# A minibinder against the toxin RelE

The target is the addiction module toxin RelE from Gammaproteobacteria.

Target sequence: MSHAIEFIETPTFTRQIQAIATDDELKELQRTLIAQPDKGDLIQGTGGLRKIRMALGNQGKSGGARVIYFLATAERIYLILAYPKSVKDSLTPAEKAALKTLTHQLKGEVSK

Starting binder sequence: ESKKVAKALAAFAFRGGKVNLVFEDGSSYKYPVKEYKLDEALKLLNKEELKIFKKDAKILKDLFKRFDN

Modelled complex:
């Protein structure tokens, strides 16, 4: 049986990733998460969102982009946001709370 | 407990999105997100739940908008 992951994107993620990354860079992120889905660091107060850095060709000095995702199961990852780290340093408490409500639903949908 | 609000918020965040089903061998299939029907989820909210939803949805909208040009 082939191993696969469903990467479910918000429209925001899709627009941002297309604006900041090549198709090959997105494929490399996908390959990384297929090999190690929990590689991203947990973000406190969000109910389980993770952040992972994505290398960009001309962005080596800036540290690339931050990708925010929810690892729902070994085969389902929700991709929420992708943005250059310089644009936003951290999530506010209000943002974390709203995202926690979102992740609560996502967790319930996959059950167990 | 706001399970209906959470469902509406997920629909708000993911409506119109896409799925990439990616296999180990690098093959992939792309299709639209169809599970999230925002209009239907909103119809299930009472007045108090709708107020909570609007608050959280605005926070997420402002967060998402920050990355739009």
């Amino acid at each position: 049986m082939s191993h696969a992951i469903e990467f479910i994107e918000t429209p925001t993620f899709t627009r941002q990733i297309q604006a900041i990354a090549t198709d090959d860079e997105l494929k490399e992120l996908q390959r990384t998460l297929i090999a190690q889905p929990d590689k991203g660091d947990l973000i406190q107060g969000t109910g389980g969102l993770r952040k992972i850095r994505m290398a960009l060709g001309n962005q080596g000095k800036s540290g690339g982009a931050r990708v925010i995702y929810f690892l729902a199961t070994a085969e389902r990852i929700y991709l929420i946001l992708a943005y250059p780290k310089s644009v936003k340093d951290s999530l506010t408490p209000a943002e974390k709370a709203a995202l926690k409500t979102l992740t609560h639903q996502l967790k319930g949908e996959v059950s167990k | 407990e706001s399970k209906k609000v959470a469902k509406a918020l997920a629909a708000f965040a993911f409506r119109g999105g896409k799925v990439n089903l990616v296999f180990e061998d690098g093959s992939s299939y792309k299709y639209p997100v169809k599970e999230y029907k925002l209009d239907e989820a909103l119809k299930l909210l009472n007045k108090e739940e709708l107020k909570i939803f609007k608050k959280d949805a605005k926070i997420l909208k402002d967060l998402f908008k920050r990355f739009d040009n």

All structures and binding outcomes here are computed predictions, with no affinity measurements behind them.

## p.Asn20Val + p.Leu60Arg

Asn20, in the binder's first strand, pairs its backbone with target Phe7 and hydrogen-bonds to target Glu9. Leu60, in the third helix, rests against target Ala98 and Leu99. If tested, this mutant is expected to come out far behind the starting sequence, which remains the working design.

Val20 keeps the backbone pairing but loses the Glu9 bond, while Arg60 shifts to target Leu102. Either the lost bond or a charge among nonpolar side chains could be responsible.

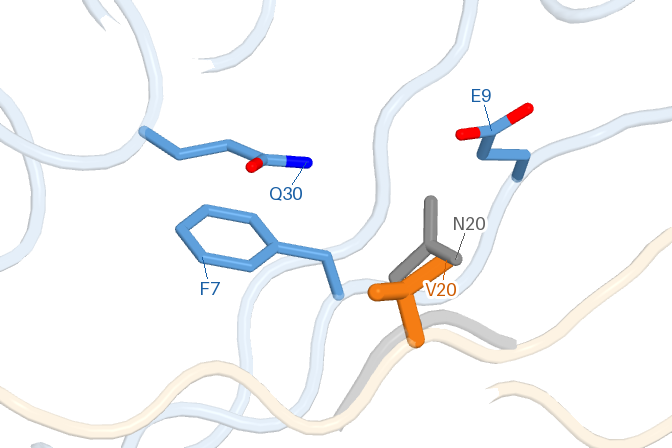
Binder p.Asn20Val with target Phe7, Glu9 and Gln30; in close-ups the old side chain is gray, the new one orange and target residues blue. Here and below, any dashes link polar atoms that lie close in one sampled model; the text follows the consensus of the predictions, so the two can differ.

## p.Gly17Leu + p.Glu24Arg

Both positions lie in binder loops. Gly17 grazes target Glu9 and Pro11, and Glu24 pairs its backbone with target His3. The mutations make the binder's predicted binding far worse and are dropped.

Leu17 reaches target Ile8, and Arg24 leaves His3 for target Ile34. Binder Asn20 also loses its bond to Glu9, suggesting disturbance at both ends of the paired strand.

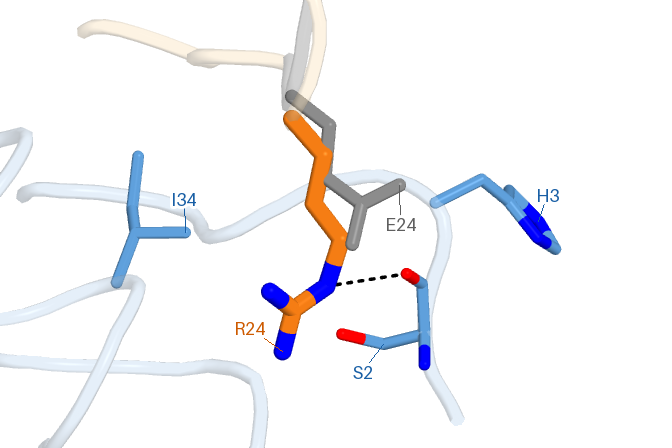
Binder p.Glu24Arg with target Ser2, His3 and Ile34.

## p.Gly16Ile

Gly16, in the loop before the binder's first strand, only brushes target Pro11. It seems from the model that isoleucine here is highly unfavorable to binding, so glycine stays.

Ile16 makes the same marginal contact, which explains little. A β-branched side chain may strain this turn.

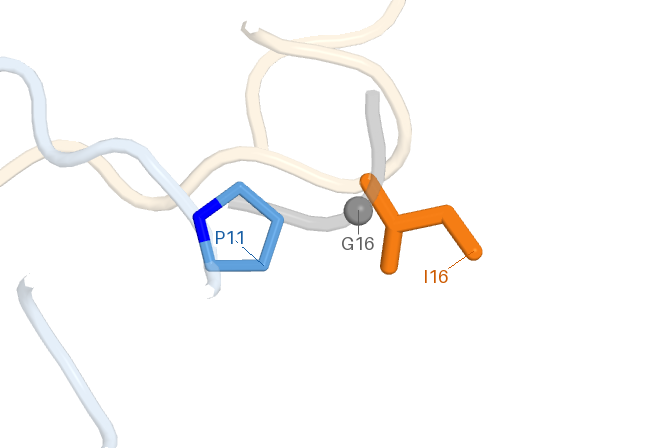
Binder p.Gly16Ile with target Pro11.

## p.Phe14Thr

Phe14, in the binder's first helix, nestles among target Ile8, Glu9, Thr10, Tyr78, Ile80, Leu102 and Leu106. With threonine in its place, predicted affinity worsens, and the working design stands.

Thr14 retains only Ile8 and Tyr78. It is probably too small and polar to fill this largely hydrophobic pocket.

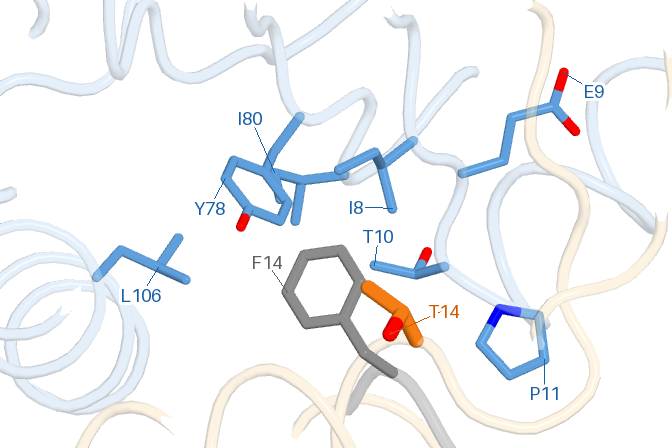
Binder p.Phe14Thr with target Ile8, Glu9, Thr10, Pro11, Tyr78, Ile80 and Leu106.

## p.Glu1Lys + p.Gly16Phe

The binder's terminal Glu1 hydrogen-bonds to target His104, and Gly16 lies at the edge of target Pro11. In a test, this mutant is predicted to come out about level with the working design, and it is not adopted.

Lys1 finds no lasting partner, and Phe16 hardly meets Pro11. Unless the effects cancel, the His104 bond is dispensable and bulk alone does not explain the isoleucine result at position 16.

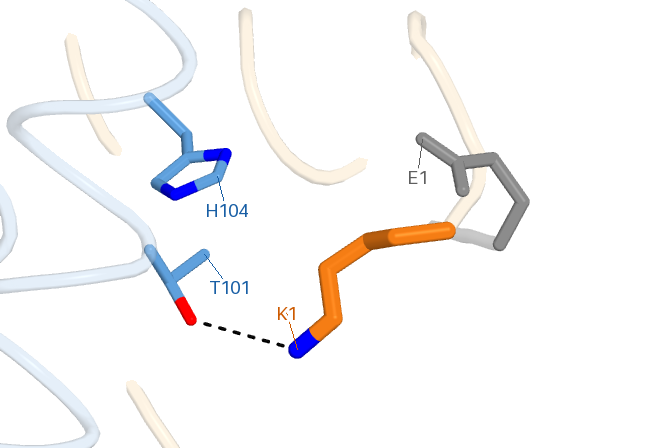
Binder p.Glu1Lys with target Thr101 and His104.

## p.Lys30Arg

Lys30, in the binder's second strand, has no persistent contact with the target. Arginine here makes the binder bind better in the prediction, and this mutant becomes the working design.

Arg30 forms a salt bridge with target Glu9. The charge is unchanged, so the gain likely comes from the reach and geometry of the guanidinium group, which suits a carboxylate. Farther away, binder Arg66 gains a hydrogen bond to the backbone of target Ser90.

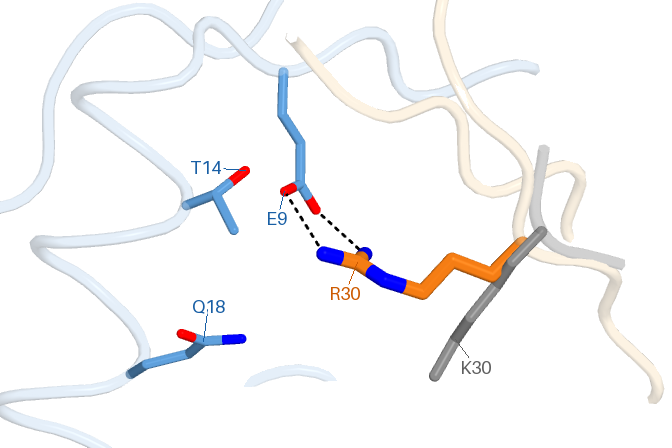
Binder p.Lys30Arg with target Glu9, Thr14 and Gln18.

## p.Lys3Glu

Lys3, early in the binder's first helix, makes glancing contact with target Gln105. Reversing its charge appears unfavorable to modelled binding, and lysine is kept.

Glu3 is just as peripheral. Distant binder Arg66 loses its bond to target Ser90 and a salt bridge with target Glu95, but no local contact accounts for the result.

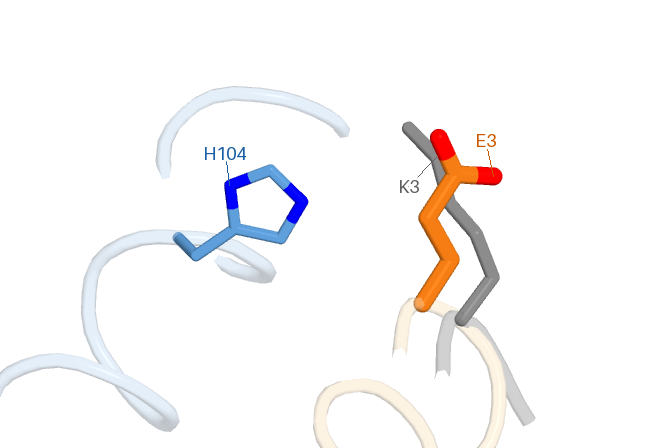
Binder p.Lys3Glu with target His104.

## p.Phe14Asn

In the working design, binder Phe14 sits against target Ile8, Glu9, Thr10, Tyr78, Ile80 and Leu106. With asparagine, predicted affinity falls sharply, and the mutation is discarded.

The mutant yields no reliable bound arrangement, so its contacts cannot be read. As with threonine, a small polar group probably cannot replace the buried ring.

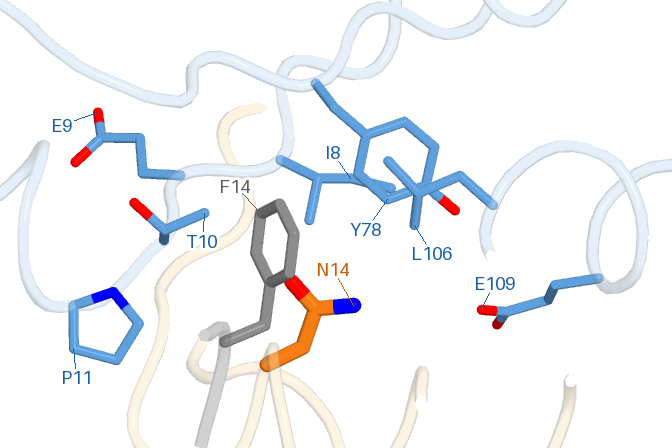
Binder p.Phe14Asn with target Ile8, Glu9, Thr10, Pro11, Tyr78, Leu106 and Glu109.

## p.Asn20Ile

Binder Asn20 pairs with the backbone of target Phe7 and shares target Glu9 with binder Arg30. If tested, the isoleucine mutant should, by prediction, trail the working design, so Asn20 remains.

Backbone pairing survives, but both the hydrogen bond and the Arg30 salt bridge to Glu9 disappear. Like valine earlier, isoleucine offers the carboxylate no donor, and asparagine may also help position it for Arg30.

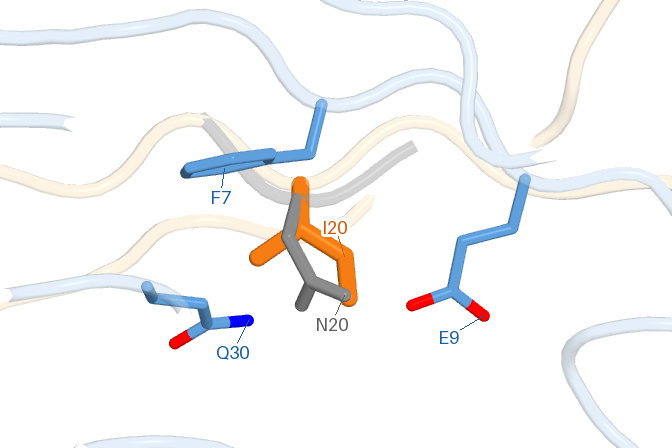
Binder p.Asn20Ile with target Phe7, Glu9 and Gln30.

## p.Phe14Trp + p.Phe67Leu

Binder Phe14 occupies the pocket around target Ile8 and Tyr78. Phe67, in the third helix, lies against target Leu81, Tyr83, Val87, Asp89 and Leu91. Together the mutations make computed binding worse, and neither is retained.

Trp14 keeps the pocket contacts, adds target Leu102 and hydrogen-bonds to the Ile8 backbone. Leu67 holds Leu81 and Tyr83 and meets target Lys88, but gives up the rest. The cost could lie in crowding at position 14 or thinner coverage at position 67.

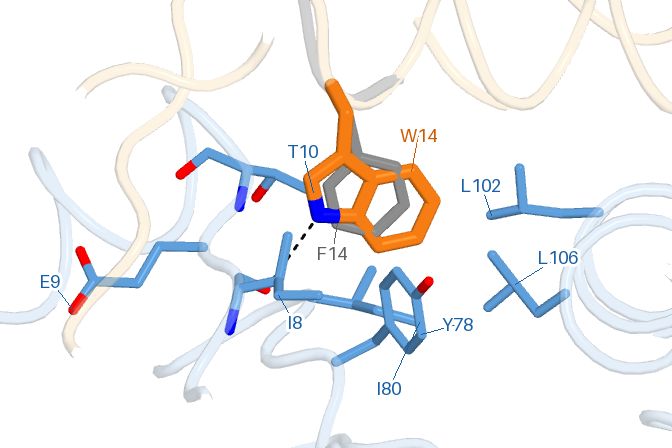
Binder p.Phe14Trp with target Ile8, Glu9, Thr10, Tyr78, Ile80, Leu102 and Leu106.

## p.Ala10Lys

Ala10, in the binder's first helix, sits against target Gln105. Lysine here seems unfavorable to predicted binding and is not carried forward.

Lys10 hydrogen-bonds to target Tyr78, touches target Leu106 and forms a salt bridge with target Glu109. However, it approaches the like charge of target Arg76, while binder Tyr36 and Asn20 lose their bonds to target Glu109 and Glu9, respectively. These costs plausibly outweigh the additions.

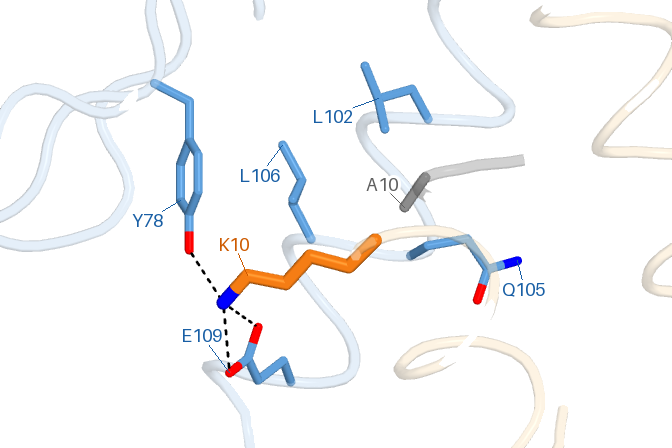
Binder p.Ala10Lys with target Tyr78, Leu102, Gln105, Leu106 and Glu109.

## p.Phe14Tyr + p.Glu24Asp

Binder Phe14 contacts target Ile80 among other pocket residues, and binder Glu24 pairs with target His3. Predicted affinity for the double mutant is much lower, leaving the working design unchanged.

Asp24 preserves the His3 contacts. Tyr14 hydrogen-bonds to the backbone of target Ile8 and Leu79 but loses Ile80. A hydroxyl in this snug pocket is the likelier culprit, although neither mutation is examined alone.

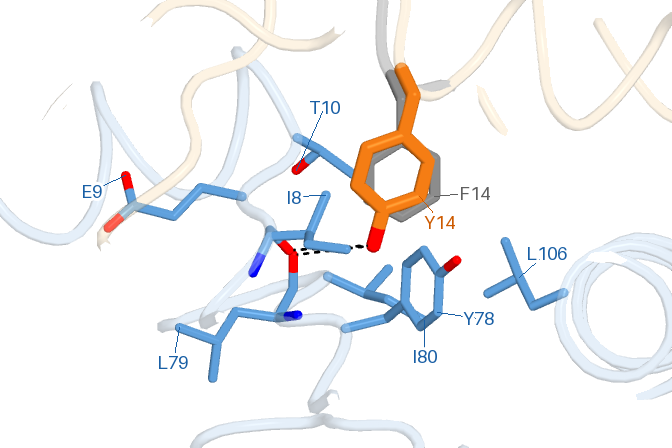
Binder p.Phe14Tyr with target Ile8, Glu9, Thr10, Tyr78, Leu79, Ile80 and Leu106.

## p.Ala13Pro + p.Tyr36Trp

Ala13, in the binder's first helix, touches target Leu102. Tyr36, in a binder loop, leans on and hydrogen-bonds to target Glu109. If tested, this mutant is expected to fall behind the working design, and it is set aside.

Pro13 still meets Leu102, whereas Trp36 has no stable target partner. Proline may distort the helix, and losing the tyrosine hydroxyl may also matter.

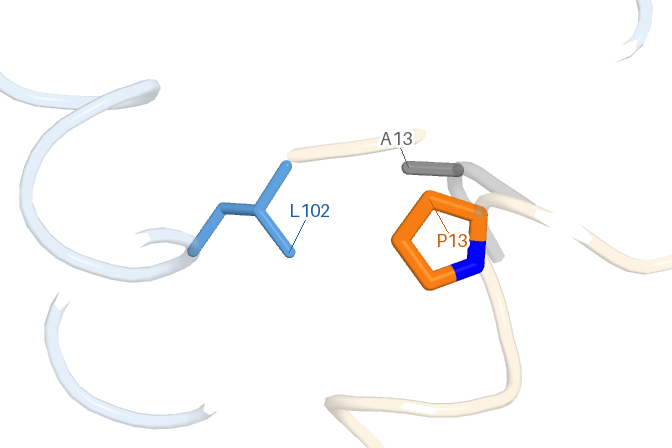
Binder p.Ala13Pro with target Leu102.

## p.Ala10Ser + p.Phe64Tyr

Binder Ala10 adjoins target Gln105, and Phe64, in the third helix, contacts target Thr12, Ile80 and Leu81. The added hydroxyls make predicted binding worse, so both original residues stay.

Ser10 only skims target Leu106 and Glu109. Tyr64 leaves Ile80 and Leu81 to lie along target Thr10, Pro11 and Thr12. Lost hydrophobic contact is a plausible cause, though serine's weaker helix propensity could contribute.

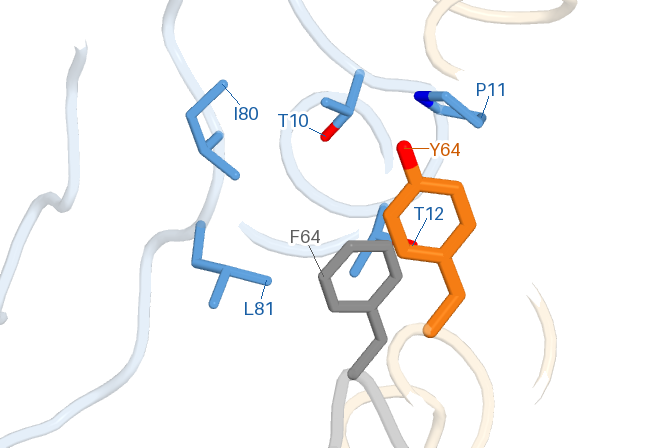
Binder p.Phe64Tyr with target Thr10, Pro11, Thr12, Ile80 and Leu81.

## p.Glu24Gln + p.Phe64Met

Binder Glu24 meets target His3 through backbone pairing and close contact, while binder Phe64 spans target Thr12, Ile80 and Leu81. This combination appears unfavorable to computed binding and is dropped.

Gln24 keeps only the backbone bond, and Met64 no longer reaches Ile80. Each seems to loosen the fit, but their shares cannot be separated.

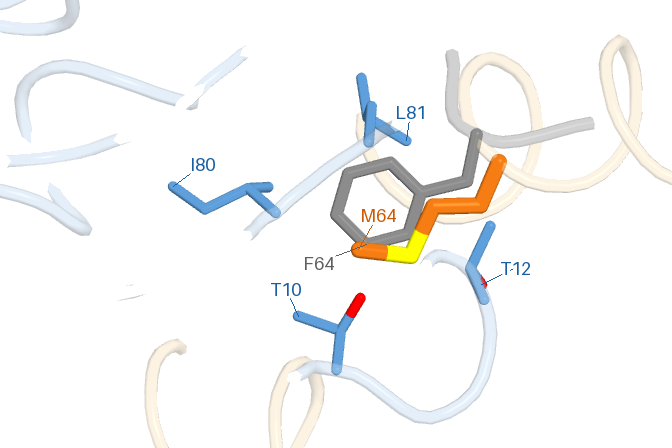
Binder p.Phe64Met with target Thr10, Thr12, Ile80 and Leu81.

## p.Ala13Gly + p.Tyr31Met

Binder Ala13 rests on target Leu102, and Tyr31, in the second strand, has faint contact with target Glu6. Predicted affinity drops steeply with these mutations, and the working design is kept.

Gly13 loses Leu102 and merely grazes target Pro11, Met31 has no regular target contact, and binder Glu24 unpairs from target His3. Glycine, like proline, suits helices poorly, and removing the Tyr31 ring could also unsettle the binder's fold.

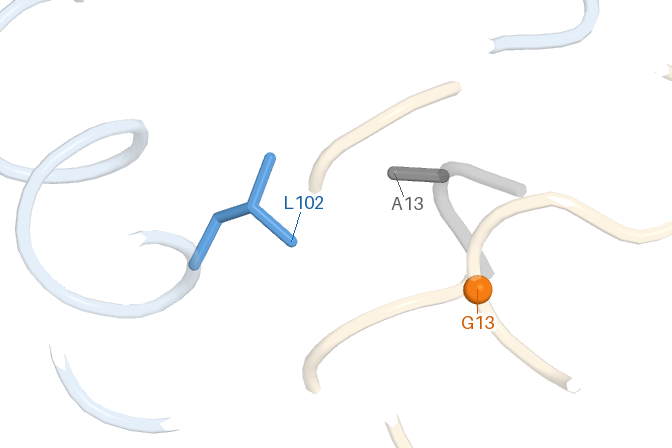
Binder p.Ala13Gly with target Leu102.

## p.Lys18Trp + p.Asp68Ser

Lys18, in the binder's first strand, pairs its backbone with target Glu9. Asp68, in the third helix, forms a salt bridge with target Arg15. If tested, this mutant is expected to come out ahead, and it becomes the working design.

Trp18 keeps the pairing and settles against target Thr14, while Ser68 trades the salt bridge for a hydrogen bond to target Gln16. The broad indole may bury more surface, but either mutation could supply the gain.

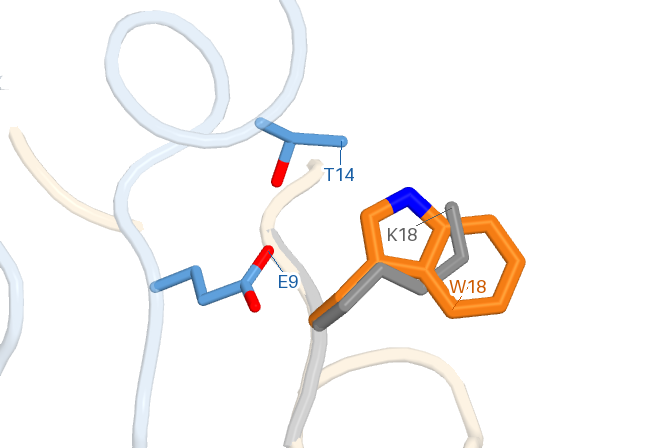
Binder p.Lys18Trp with target Glu9 and Thr14.

## p.Lys3Ala + p.Ile59Val

Binder Lys3 brushes target Gln105, and Ile59, in the third helix, contacts target Ala94, Glu95 and Ala98. The mutations make little difference to predicted binding and are not adopted.

Ala3 remains marginal, and Val59 gives up only Ala94. That contact seems expendable, and the earlier Glu3 penalty may reflect added negative charge more than the loss of lysine.

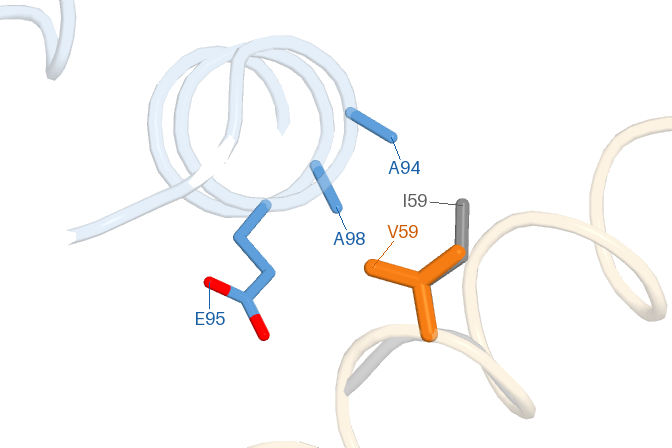
Binder p.Ile59Val with target Ala94, Glu95 and Ala98.

## The final design

The best design carries p.Lys18Trp + p.Lys30Arg + p.Asp68Ser. It is predicted to bind far better than the starting sequence, with a confidently modelled interface.

Final binder sequence: ESKKVAKALAAFAFRGGWVNLVFEDGSSYRYPVKEYKLDEALKLLNKEELKIFKKDAKILKDLFKRFSN

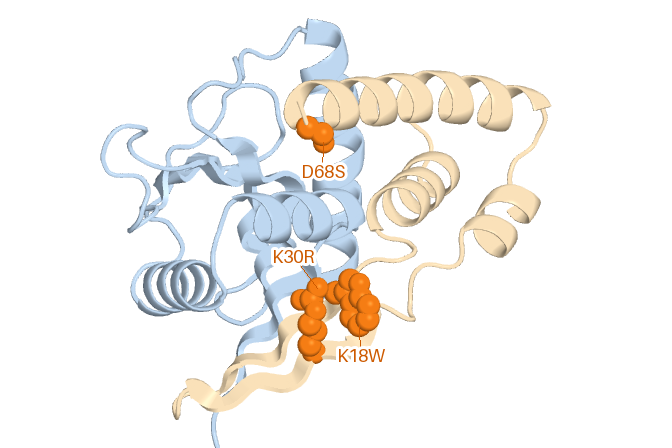
The final complex, with the target pale blue, the binder pale orange and side chains that differ from the start as orange spheres.

## What RelE asks of a binder

The predictions favor a binder strand, residues 18 to 24, whose backbone pairs with target His3, Ile5, Phe7 and Glu9. The Glu9 side chain is best served by a hydrogen-bond donor, binder Asn20, together with binder Arg30.

They also favor phenylalanine at binder position 14, in the pocket formed by target Ile8, Tyr78, Ile80 and Leu106. Small polar replacements fare poorly, and neither larger ring helps in the combinations tried. Nearby, binder positions 10 and 13 do best as alanine, and binder Tyr36 supplies a hydroxyl to target Glu109.

On the binder's third helix, the models prefer hydrophobic Leu60, Phe64 and Phe67 against target Leu99, Ile80, Leu81 and Tyr83, although the evidence comes from double mutants. Binder Trp18 and Ser68 are favored as a pair, meeting target Thr14 and Gln16.

The predictions argue against aliphatic residues at binder position 20, isoleucine at 16, glutamate at 3 and, less certainly, helix breakers at 13. They also discourage adding a polar contact that displaces existing ones, as lysine does at position 10.